User: What surface does this antibody Fv cover on its target, a DUF3060 domain-containing protein from Pseudomonas?

Target: MHKHMVRIGLLATLNIAAAHAAEPLELDGVGISRDVPCNGHDVNITGNGNHIRLTGDCGAVSVYGSQHRVTLDSAENLGVSGIDNQVVAKGHVGGLVVDTSDNRVEATIKAATPPARVQVDGAEQVLQLKLESAVEMEINGADHQLDWSGEEPAISTSGVGHRIERRS

Starting design: VH: QVQLLQSGAELVRPGASVTLSCKASGYTFTKHSIHWVKQTPVRGLDWIGAFWPFNDGTASNQKVKGRAILTADKSSSTAYMELRSLTSEDSAVYYCTRKRLGRGLQVWGTGTTVTVSS VL: DVLMTQTPLSLPVSLGGQASISCRSSQSLLESDWWTNLEWYLQKPGQSPKLLIYKASNRASGVPDRFSGSGSGTDFTLKISRVETEDLGVYYCFQGDYMPYTFGGGTKLEIK

Backbone model:
């Protein structure tokens, strides 16, 4: 009897605070306009034509769909996938992935543990980046336009028609 | 050049349905949304709804809730609006128009006149 | 719904003169951090509407620089300097920030 009570106590401690880790915020809609504080949560935006303003510090932010207009302050990582989305990060983004086509992203890139990674795939992506830490960029596909400023990145490219320019 | 070509005029009776078409050309159909706009002399321009070809999303004005069905045939780059349970208030010119995010309704169709009369 | 109120409803002008059209929204539109989707359209007689201004102040491709848009929040203005006969028609403002999206009631520009 006494032996089993110790085992029960140990099992109880295994299931505590980590289970309260921030659940992702799910923002799904068509033409919804929302102001949402992140409070450290990951955020998943899906659907079409949504106008989302994220405030504060976000975890991983995913923008998926078409014709979303998203602004955010800061995020650990930002992903933009789909077509004709526009995303502006006003603070720092620790990593960036943009794929599919015709997305427009403005961000300041700064990783907590450099180098930050920026990956651009697909076609006709348009990026304006301020680089405030060491950054490794991988730019693949066709006809991307990338303007960058700040710390010089390590850039690898594949595909055709890219325009990669340093701005003051 | 980007064009939206709309179906011809419709003369219909009250209570019937009509389907309007909007054939897109000159761009990749899945890249941008198609919006539908109603015009009457009294009310001017009224936004009816929109269709997103990327994932078949739709939204519509509450004024036409349940009566306007927005669809598309992606293989022919053609958007459709079906209006059901027509009344004389539905007599109007209906435009389709393409929206690029942050750039407005840049390309407009030629319009389809719908006349609802007994 | 966001109500868009245009004034005046009819605007007579002399050729070469200046026109000013007001558009007021019943609630504040998205601004600064959100890219206000306030747009102006011209519909000439017998034609489809044509985009003139997007994001309150940006001219669409091919629109002459005598057209200018301004404003934020609830109050927006379209100005036309040196009015020409090709500018005649009905002007509509439009908000694309809050569904359902809405047009103003229109302003007819005509020669005195």
């Amino acid at each position: 009897m006494h032996k089993h009570m110790v085992r029960i106590g140990l099992l109880a401690t295994l299931n505590i605070a980590a289970a309260h880790a921030a659940e992702p915020l799910e923002l799904d809609g068509v033409g919804i306009s929302r102001d949402v504080p992140c409070n450290g949560h990951d955020v998943n935006i899906t659907g079409n034509g949504n106008h989302i303003r994220l405030t504060g510090d976000c975890g991983a932010v995913s923008v998926y769909g078409s014709q979303h207009r998203v602004t955010l302050d800061s995020a650990e990582n930002l992903g933009v996938s789909g077509i004709d989305n526009q995303v502006v990060a006003k603070g720092h983004v620790g990593g960036l992935v943009v794929d599919t086509s015709d997305n427009r992203v403005e961000a300041t890139i700064k990783a907590a543990t450099p180098p930050a990674r920026v990956q651009v795939d697909g076609a006709e992506q348009v990026l304006q980046l301020k680089l405030e830490s060491a950054v490794e960029m991988e730019i693949n596909g066709a006809d991307h336009q990338l303007d960058w400023s700040g710390e010089e990145p390590a850039i690898s490219t594949s595909g055709v028609g890219h325009r990669i320019e340093r701005r003051s | 050049q980007v064009q939206l070509l709309q179906s011809g005029a419709e003369l219909v009776r009250p209570g019937a349905s009509v389907t309007l078409s909007c054939k897109a050309s000159g761009y990749t159909f899945t890249k941008h949304s198609i919006h539908w706009v109603k015009q009457t002399p009294v009310r001017g321009l009224d936004w009816i709804g929109a269709f997103w070809p990327f994932n078949d999303g739709t939204a519509s004005n509450q004024k036409v809730k349940g009566r306007a069905i927005l669809t598309a045939d992606k293989s022919s780059s053609t958007a459709y609006m079906e209006l059901r349970s027509l009344t004389s208030e539905d007599s109007a010119v209906y435009y389709c128009t393409r929206k690029r995010l942050g750039r407005g309704l840049q390309v407009w169709g030629t319009g389809t006149t719908v006349t609802v009369s007994s | 719904d966001v109500l868009m109120t245009q004034t005046p409803l009819s605007l007579p002008v002399s050729l070469g003169g200046q026109a000013s059209i007001s558009c007021r929204s019943s609630q504040s539109l998205l601004e600064s951090d959100w890219w206000t989707n306030l747009e102006w359209y011209l519909q000439k007689p017998g034609q489809s509407p044509k985009l003139l201004i997007y994001k309150a102040s940006n001219r669409a491709s091919g629109v002459p620089d005598r057209f200018s848009g301004s404003g934020s929040g609830t109050d927006f203005t379209l100005k036309i300097s040196r009015v020409e006969t090709e500018d005649l028609g009905v002007y509509y403002c439009f908000q694309g920030d809050y569904m359902p999206y809405t047009f103003g009631g229109g302003t007819k520009l005509e020669i005195k």

Model: It covers a row of strands and their adjoining loops. The heavy chain lies over V30, N48, Q67 and I83, while the light chain meets H51, R69 and V88. Binder residues carry H: or L:, target residues have no prefix, and each chain is numbered sequentially. The structures and binding effects, however plausible, are computed rather than measured.

User: What happens in the first step, with H:S33D, H:N55D, H:L101H and L:Y101M?

Model: The variant comes out far behind the start in the prediction. Originally, H:S33 hydrogen-bonds to Q67, H:N55 hydrogen-bonds to N48, and H:L101 rests against Q67, R69 and D84 through Q86. The variant has no reliable pose, but new charges at polar contacts and a ring replacing leucine may fit poorly.

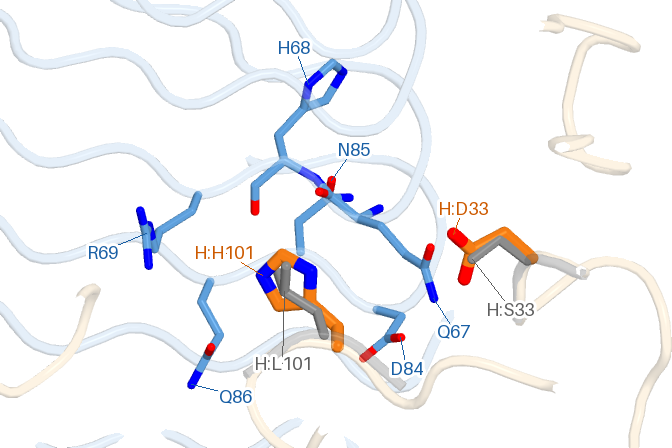
H:L101H and H:S33D near Q67, R69 and D84, overlaid on the earlier pose, with old side chains gray, new ones orange and target residues blue. Dashes in these pictures mark polar contacts in a single prediction; only those that persist from model to model count as bonds in the text.

User: How about H:S33K, H:N55Q, H:L101E and L:K55E?

Model: These are predicted to be very damaging, and the binding geometry becomes uncertain. L:K55 has no stable contact to lose. Lysine may be too long for serine's place by Q67, and glutamate at H:101 could put negative charge beside D84.

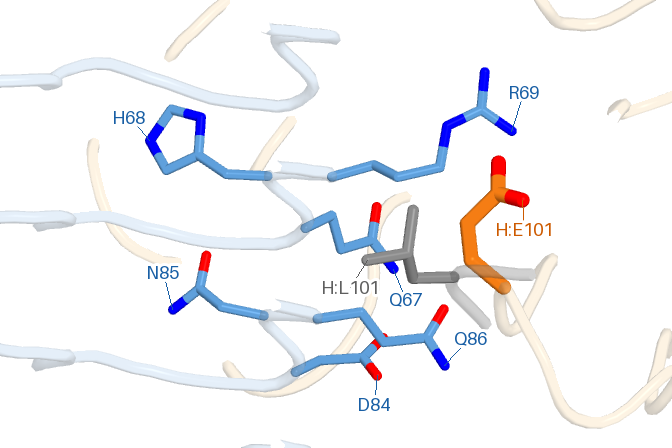
H:L101E overlaid on the earlier pose, near Q67, R69, D84 and Q86.

User: What about H:S33V, H:A59S, H:L101T and L:M99D?

Model: A much weaker binder is expected, with no dependable placement. Valine lacks the hydroxyl that bonds to Q67. The other substitutions add polarity where H:A59 meets V30, L:M99 meets G31 and H:L101 lies by R69, so the packing may suffer too.

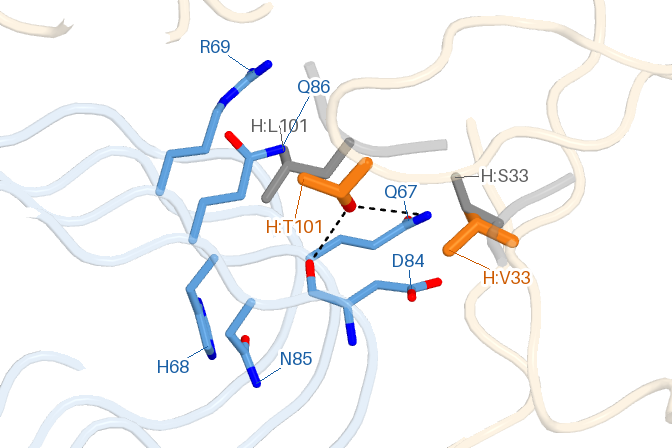
H:L101T and H:S33V with Q67, R69, D84 and Q86.

User: And H:S33E with H:K99G?

Model: This pair falls far behind in the prediction. Both original residues bond to Q67, H:K99 through its backbone. No clear pose emerges, though glutamate might crowd Q67 and glycine might loosen the binder's loop.

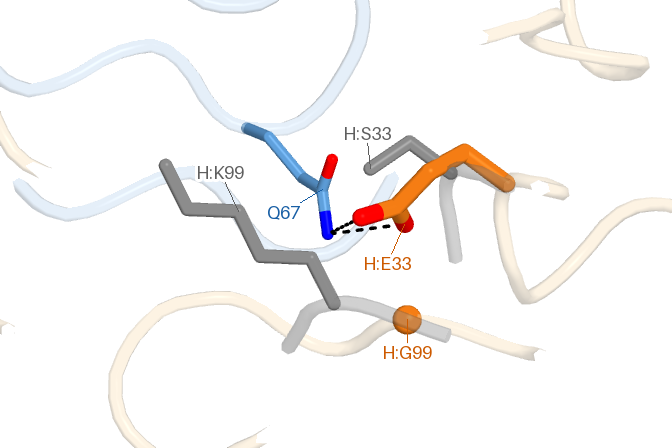
H:S33E and H:K99G with Q67.

User: What do H:S33A, H:L101Q, H:G102K and L:W34F do?

Model: They are expected to make a weaker binder. H:A33 only grazes Q67. H:Q101 keeps the backbone bond to D84 and adds one to the backbone of H68, but covers less surface. L:F34 lies on R69 through T71, whereas tryptophan covers H51 through R53. H:K102 approaches R104, which H:R100 now leaves, so a likely repulsion persists.

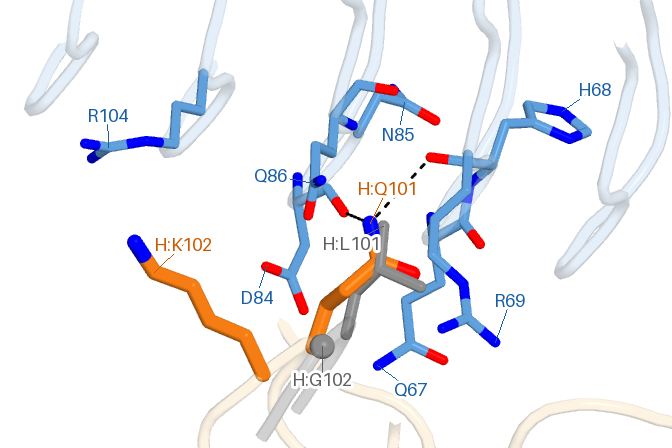
H:L101Q and H:G102K with Q67, H68, R69, D84 and R104.

User: Next, H:F54L, H:N55H, L:L30F and L:N37L?

Model: The set is predicted to be severely damaging, leaving no trustworthy pose. H:F54 normally spreads over Y64, G65, S66, G82 and I83. Glycines expose backbone that a flat ring can lie against, and leucine may cover it less well. The contacts of H:N55 with N48 and L:L30 with H51 could also be disturbed.

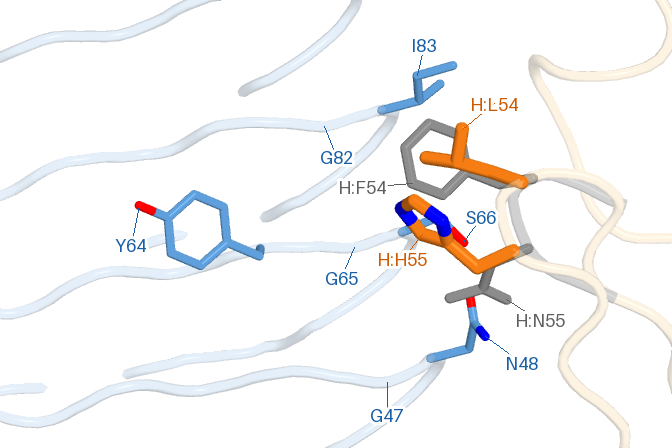
H:F54L and H:N55H with N48, Y64, G65, G82 and I83.

User: How do L:D33S, L:W34K, L:W35F and L:N37K fare?

Model: They come out far behind in the prediction, and their placement is unresolved. In the start, L:D33 forms salt bridges with R53 and K90, while L:W35 lies on R69, Q86 and V88. Removing an acid and adding lysines probably suits this basic patch badly, and both tryptophans are lost as well.

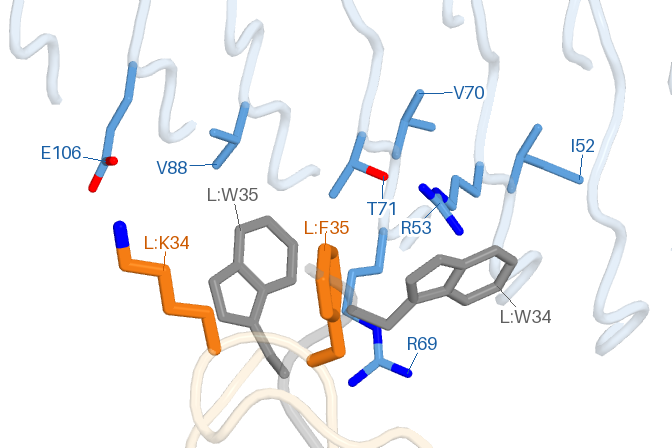
L:W35F and L:W34K overlaid on the earlier pose, near R53, R69, T71 and V88.

User: What follows from H:T30W, H:N55S, H:T58I and L:W34L?

Model: The result is expected to be a weaker binder. H:W30 gains packing on I83, H:S55 preserves the bond to N48, and H:I58 still only brushes V30. However, L:L34 sits on V88 instead of H51 through R53, and L:D33 loses its salt bridge to R53. Those losses may outweigh the gains, but the contacts don't settle it.

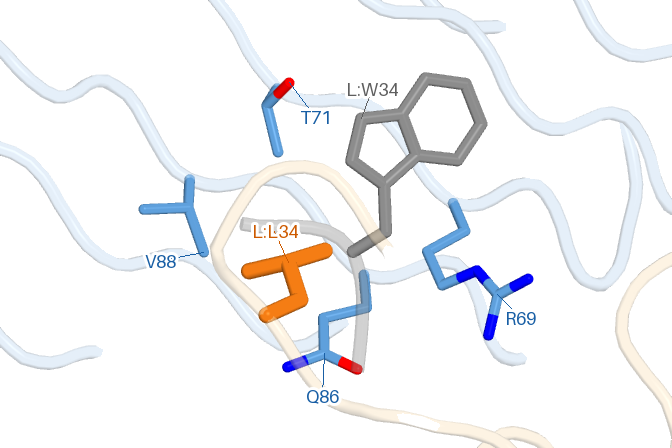
L:W34L near R69, T71, Q86 and V88, with the old binder overlaid on the new pose.

User: What about H:R100S with L:W35L?

Model: Together they are predicted to be highly damaging, with no credible pose. Removing H:R100 from beside R104 should ease repulsion, so suspicion falls on L:W35L. Leucine probably cannot match tryptophan's broad coverage of R69, Q86 and V88.

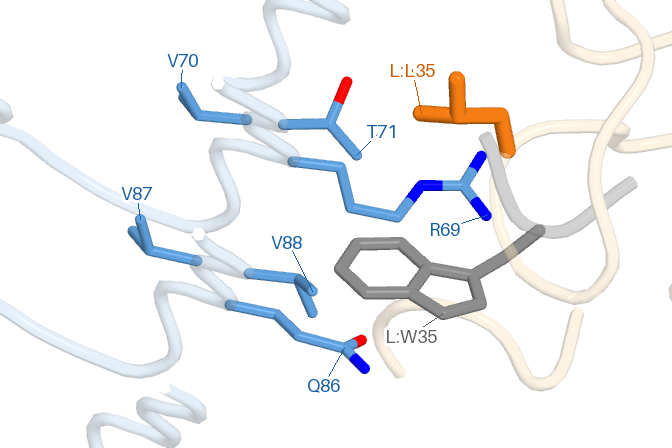
L:W35L with R69, T71, Q86 and V88.

User: And H:F54N, L:W34V, L:T36D and L:M99S?

Model: This design is expected to be a far weaker binder, and how it would sit is unclear. L:T36 scarcely reaches R69, but the other substitutions shrink side chains that lie on the target, including the ring over G65 and G82. Lost nonpolar contact is a plausible cause.

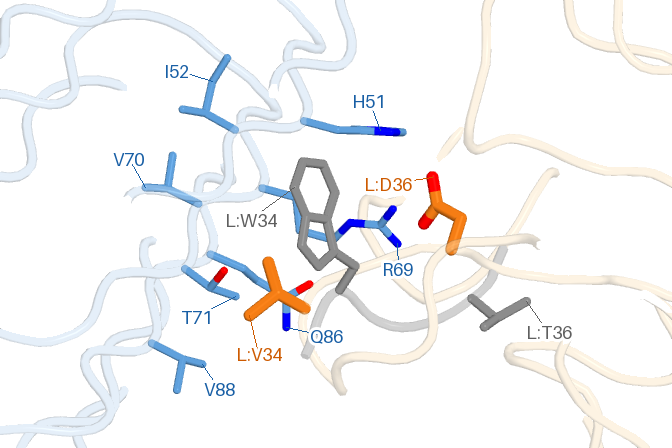
L:W34V and L:T36D overlaid on the earlier pose, near H51, R69, T71 and V88.

User: What happens with H:G57D and L:Y98L?

Model: The pair comes out ahead in the prediction and becomes the running best. Glycine hardly reaches N48, whereas H:D57 hydrogen-bonds to it and rests against V30. L:L98 gives up tyrosine's packing on target S33, and L:D97 loses its backbone bond there. Aspartate's acceptance of a bond from N48 looks like the benefit, although the substitutions arrive together.

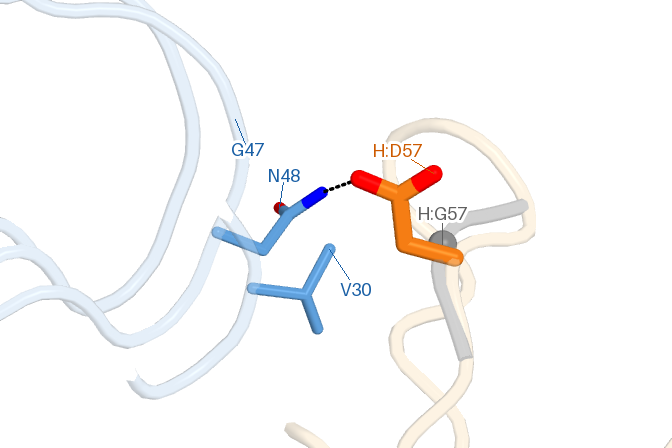
H:G57D with V30, G47 and N48.

User: On that design, what do H:F54M, H:N55W, H:K99W and H:R100N do?

Model: They are predicted to be very damaging, and no convincing pose remains. Methionine replaces the flat ring over G65 and G82. The tryptophans may also be too bulky where H:N55 bonds to N48 and the H:K99 backbone bonds to Q67.

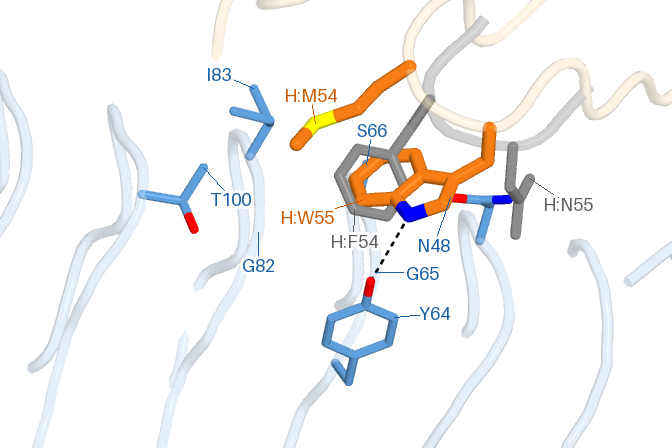
H:F54M and H:N55W with N48, Y64, G65, G82 and I83.

User: How about H:D57G with L:D33Y?

Model: This comes out behind the running best in the prediction. Glycine surrenders the bond to N48 and the packing on V30. L:D33 has no lasting contact in the running best, so tyrosine's packing on K90 is an apparent gain. The net loss supports a role for H:D57, without isolating it.

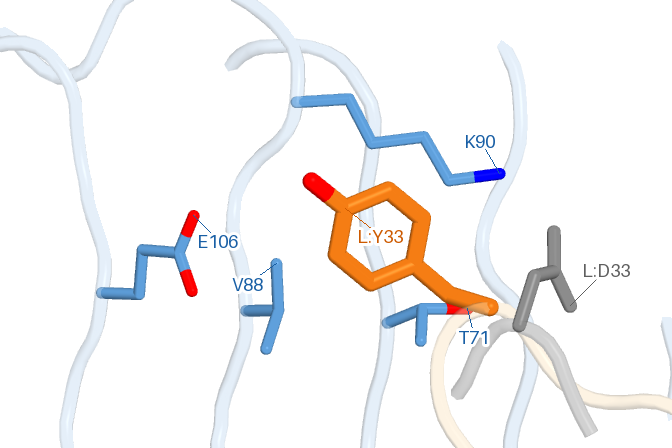
L:D33Y near T71, V88, K90 and E106, with the old binder overlaid on the new pose.

User: What about H:D56G, H:R100S, H:G102E and L:W34F?

Model: The combination is predicted to be advantageous and becomes the running best. H:S100 removes the positive charge near R104, while H:E102, replacing a glycine without stable contacts, forms a salt bridge with R104 and a hydrogen bond to Q86. L:N37 and the H:L101 backbone gain bonds to R69, though H:H32 loses its bond to D84.

L:F34 retains only V88 from tryptophan's packing on T71 and V88 in the preceding design, and H:56 makes no lasting contact either way. Better charge pairing is the likeliest explanation. H:R100S and L:W34F also appear in losing variants, so neither guarantees a gain.

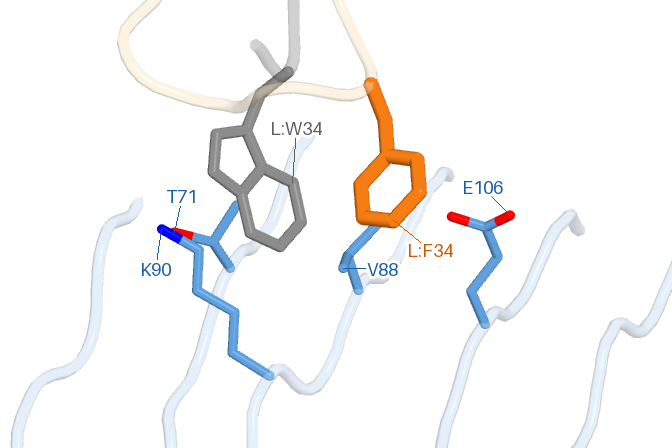
L:W34F with T71, V88, K90 and E106.

User: And L:E31D with L:N37P?

Model: These are predicted to be tolerated, coming out about level, and the running best stays. L:D31 loses glutamate's faint contact with R53 and T71. Proline cannot donate a hydrogen bond, and it packs against R69 instead of bonding to it. H:E102 also loses its bond to Q86, so neither bond seems indispensable.

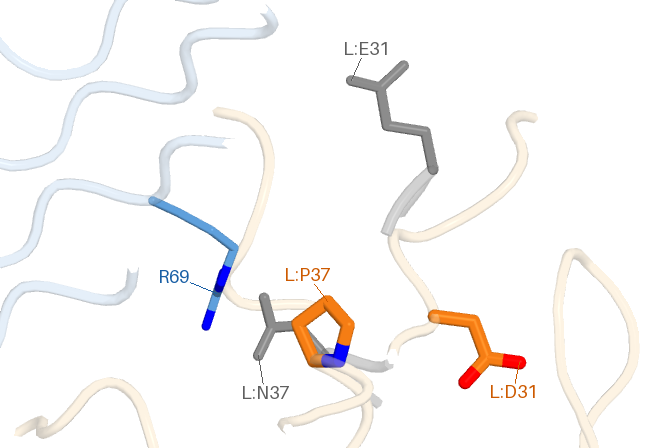
L:E31D and L:N37P near R69, with the old binder overlaid on the new pose.

User: What do H:K99G and L:L98Y give?

Model: A weaker binder is expected. H:G99 keeps the backbone bond to Q67, and L:Y98 restores packing on target S33. But H:L101 and L:N37 lose their bonds to R69, and L:D97 loses its bond to H51, while the L:G96 backbone gains one to R69. A more flexible heavy-chain loop or the bulkier tyrosine could be shifting this network.

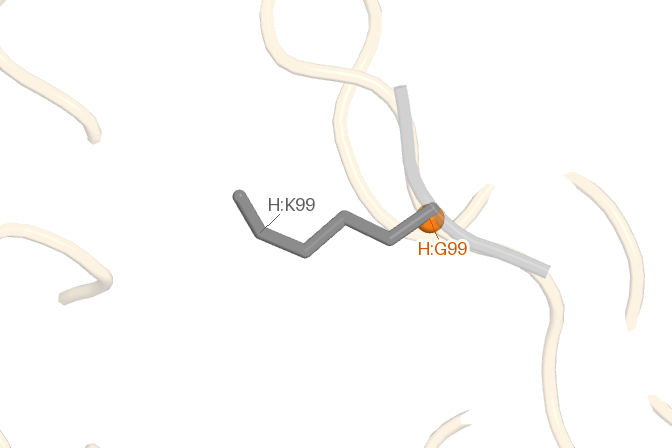
H:K99G, with no target residue close enough to be drawn.

User: Which design is best overall?

Model: The one carrying H:D56G, H:G57D, H:R100S, H:G102E, L:W34F and L:Y98L. It comes out far ahead of the start in the prediction, with a confidently modelled interface.

Final design: VH: QVQLLQSGAELVRPGASVTLSCKASGYTFTKHSIHWVKQTPVRGLDWIGAFWPFNGDTASNQKVKGRAILTADKSSSTAYMELRSLTSEDSAVYYCTRKSLERGLQVWGTGTTVTVSS VL: DVLMTQTPLSLPVSLGGQASISCRSSQSLLESDFWTNLEWYLQKPGQSPKLLIYKASNRASGVPDRFSGSGSGTDFTLKISRVETEDLGVYYCFQGDLMPYTFGGGTKLEIK

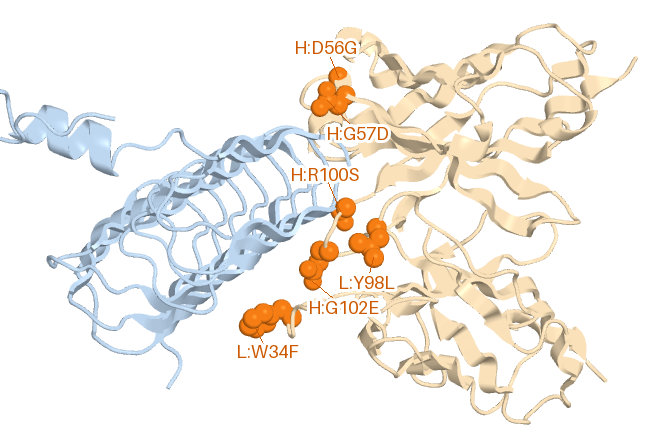
The whole final complex, with the target pale blue, the binder pale orange and side chains that differ from the start as orange spheres.

User: So what does this target want from a binder?

Model: The predictions favor broad aromatic side chains at H:54, over G65, G82 and I83, and at L:35, over R69, Q86 and V88. Around Q67 they favor a small hydrogen-bonding serine at H:33 and leucine at H:101. Near N48 they favor compact polar residues, as at H:55 and H:57. Acids suit the basic residues, with H:E102 facing R104 and L:D97 facing R69. H:W52, over V30 and N48, and H:K31, paired with D102 and E124, also carry the modelled interface but are never varied.

The predictions discourage positive charge near R104 or the patch around R53 and R69, larger or charged residues at H:33, glycine at H:99, and smaller side chains at H:54 or L:35. Because every step combines substitutions, each of these preferences remains an inference.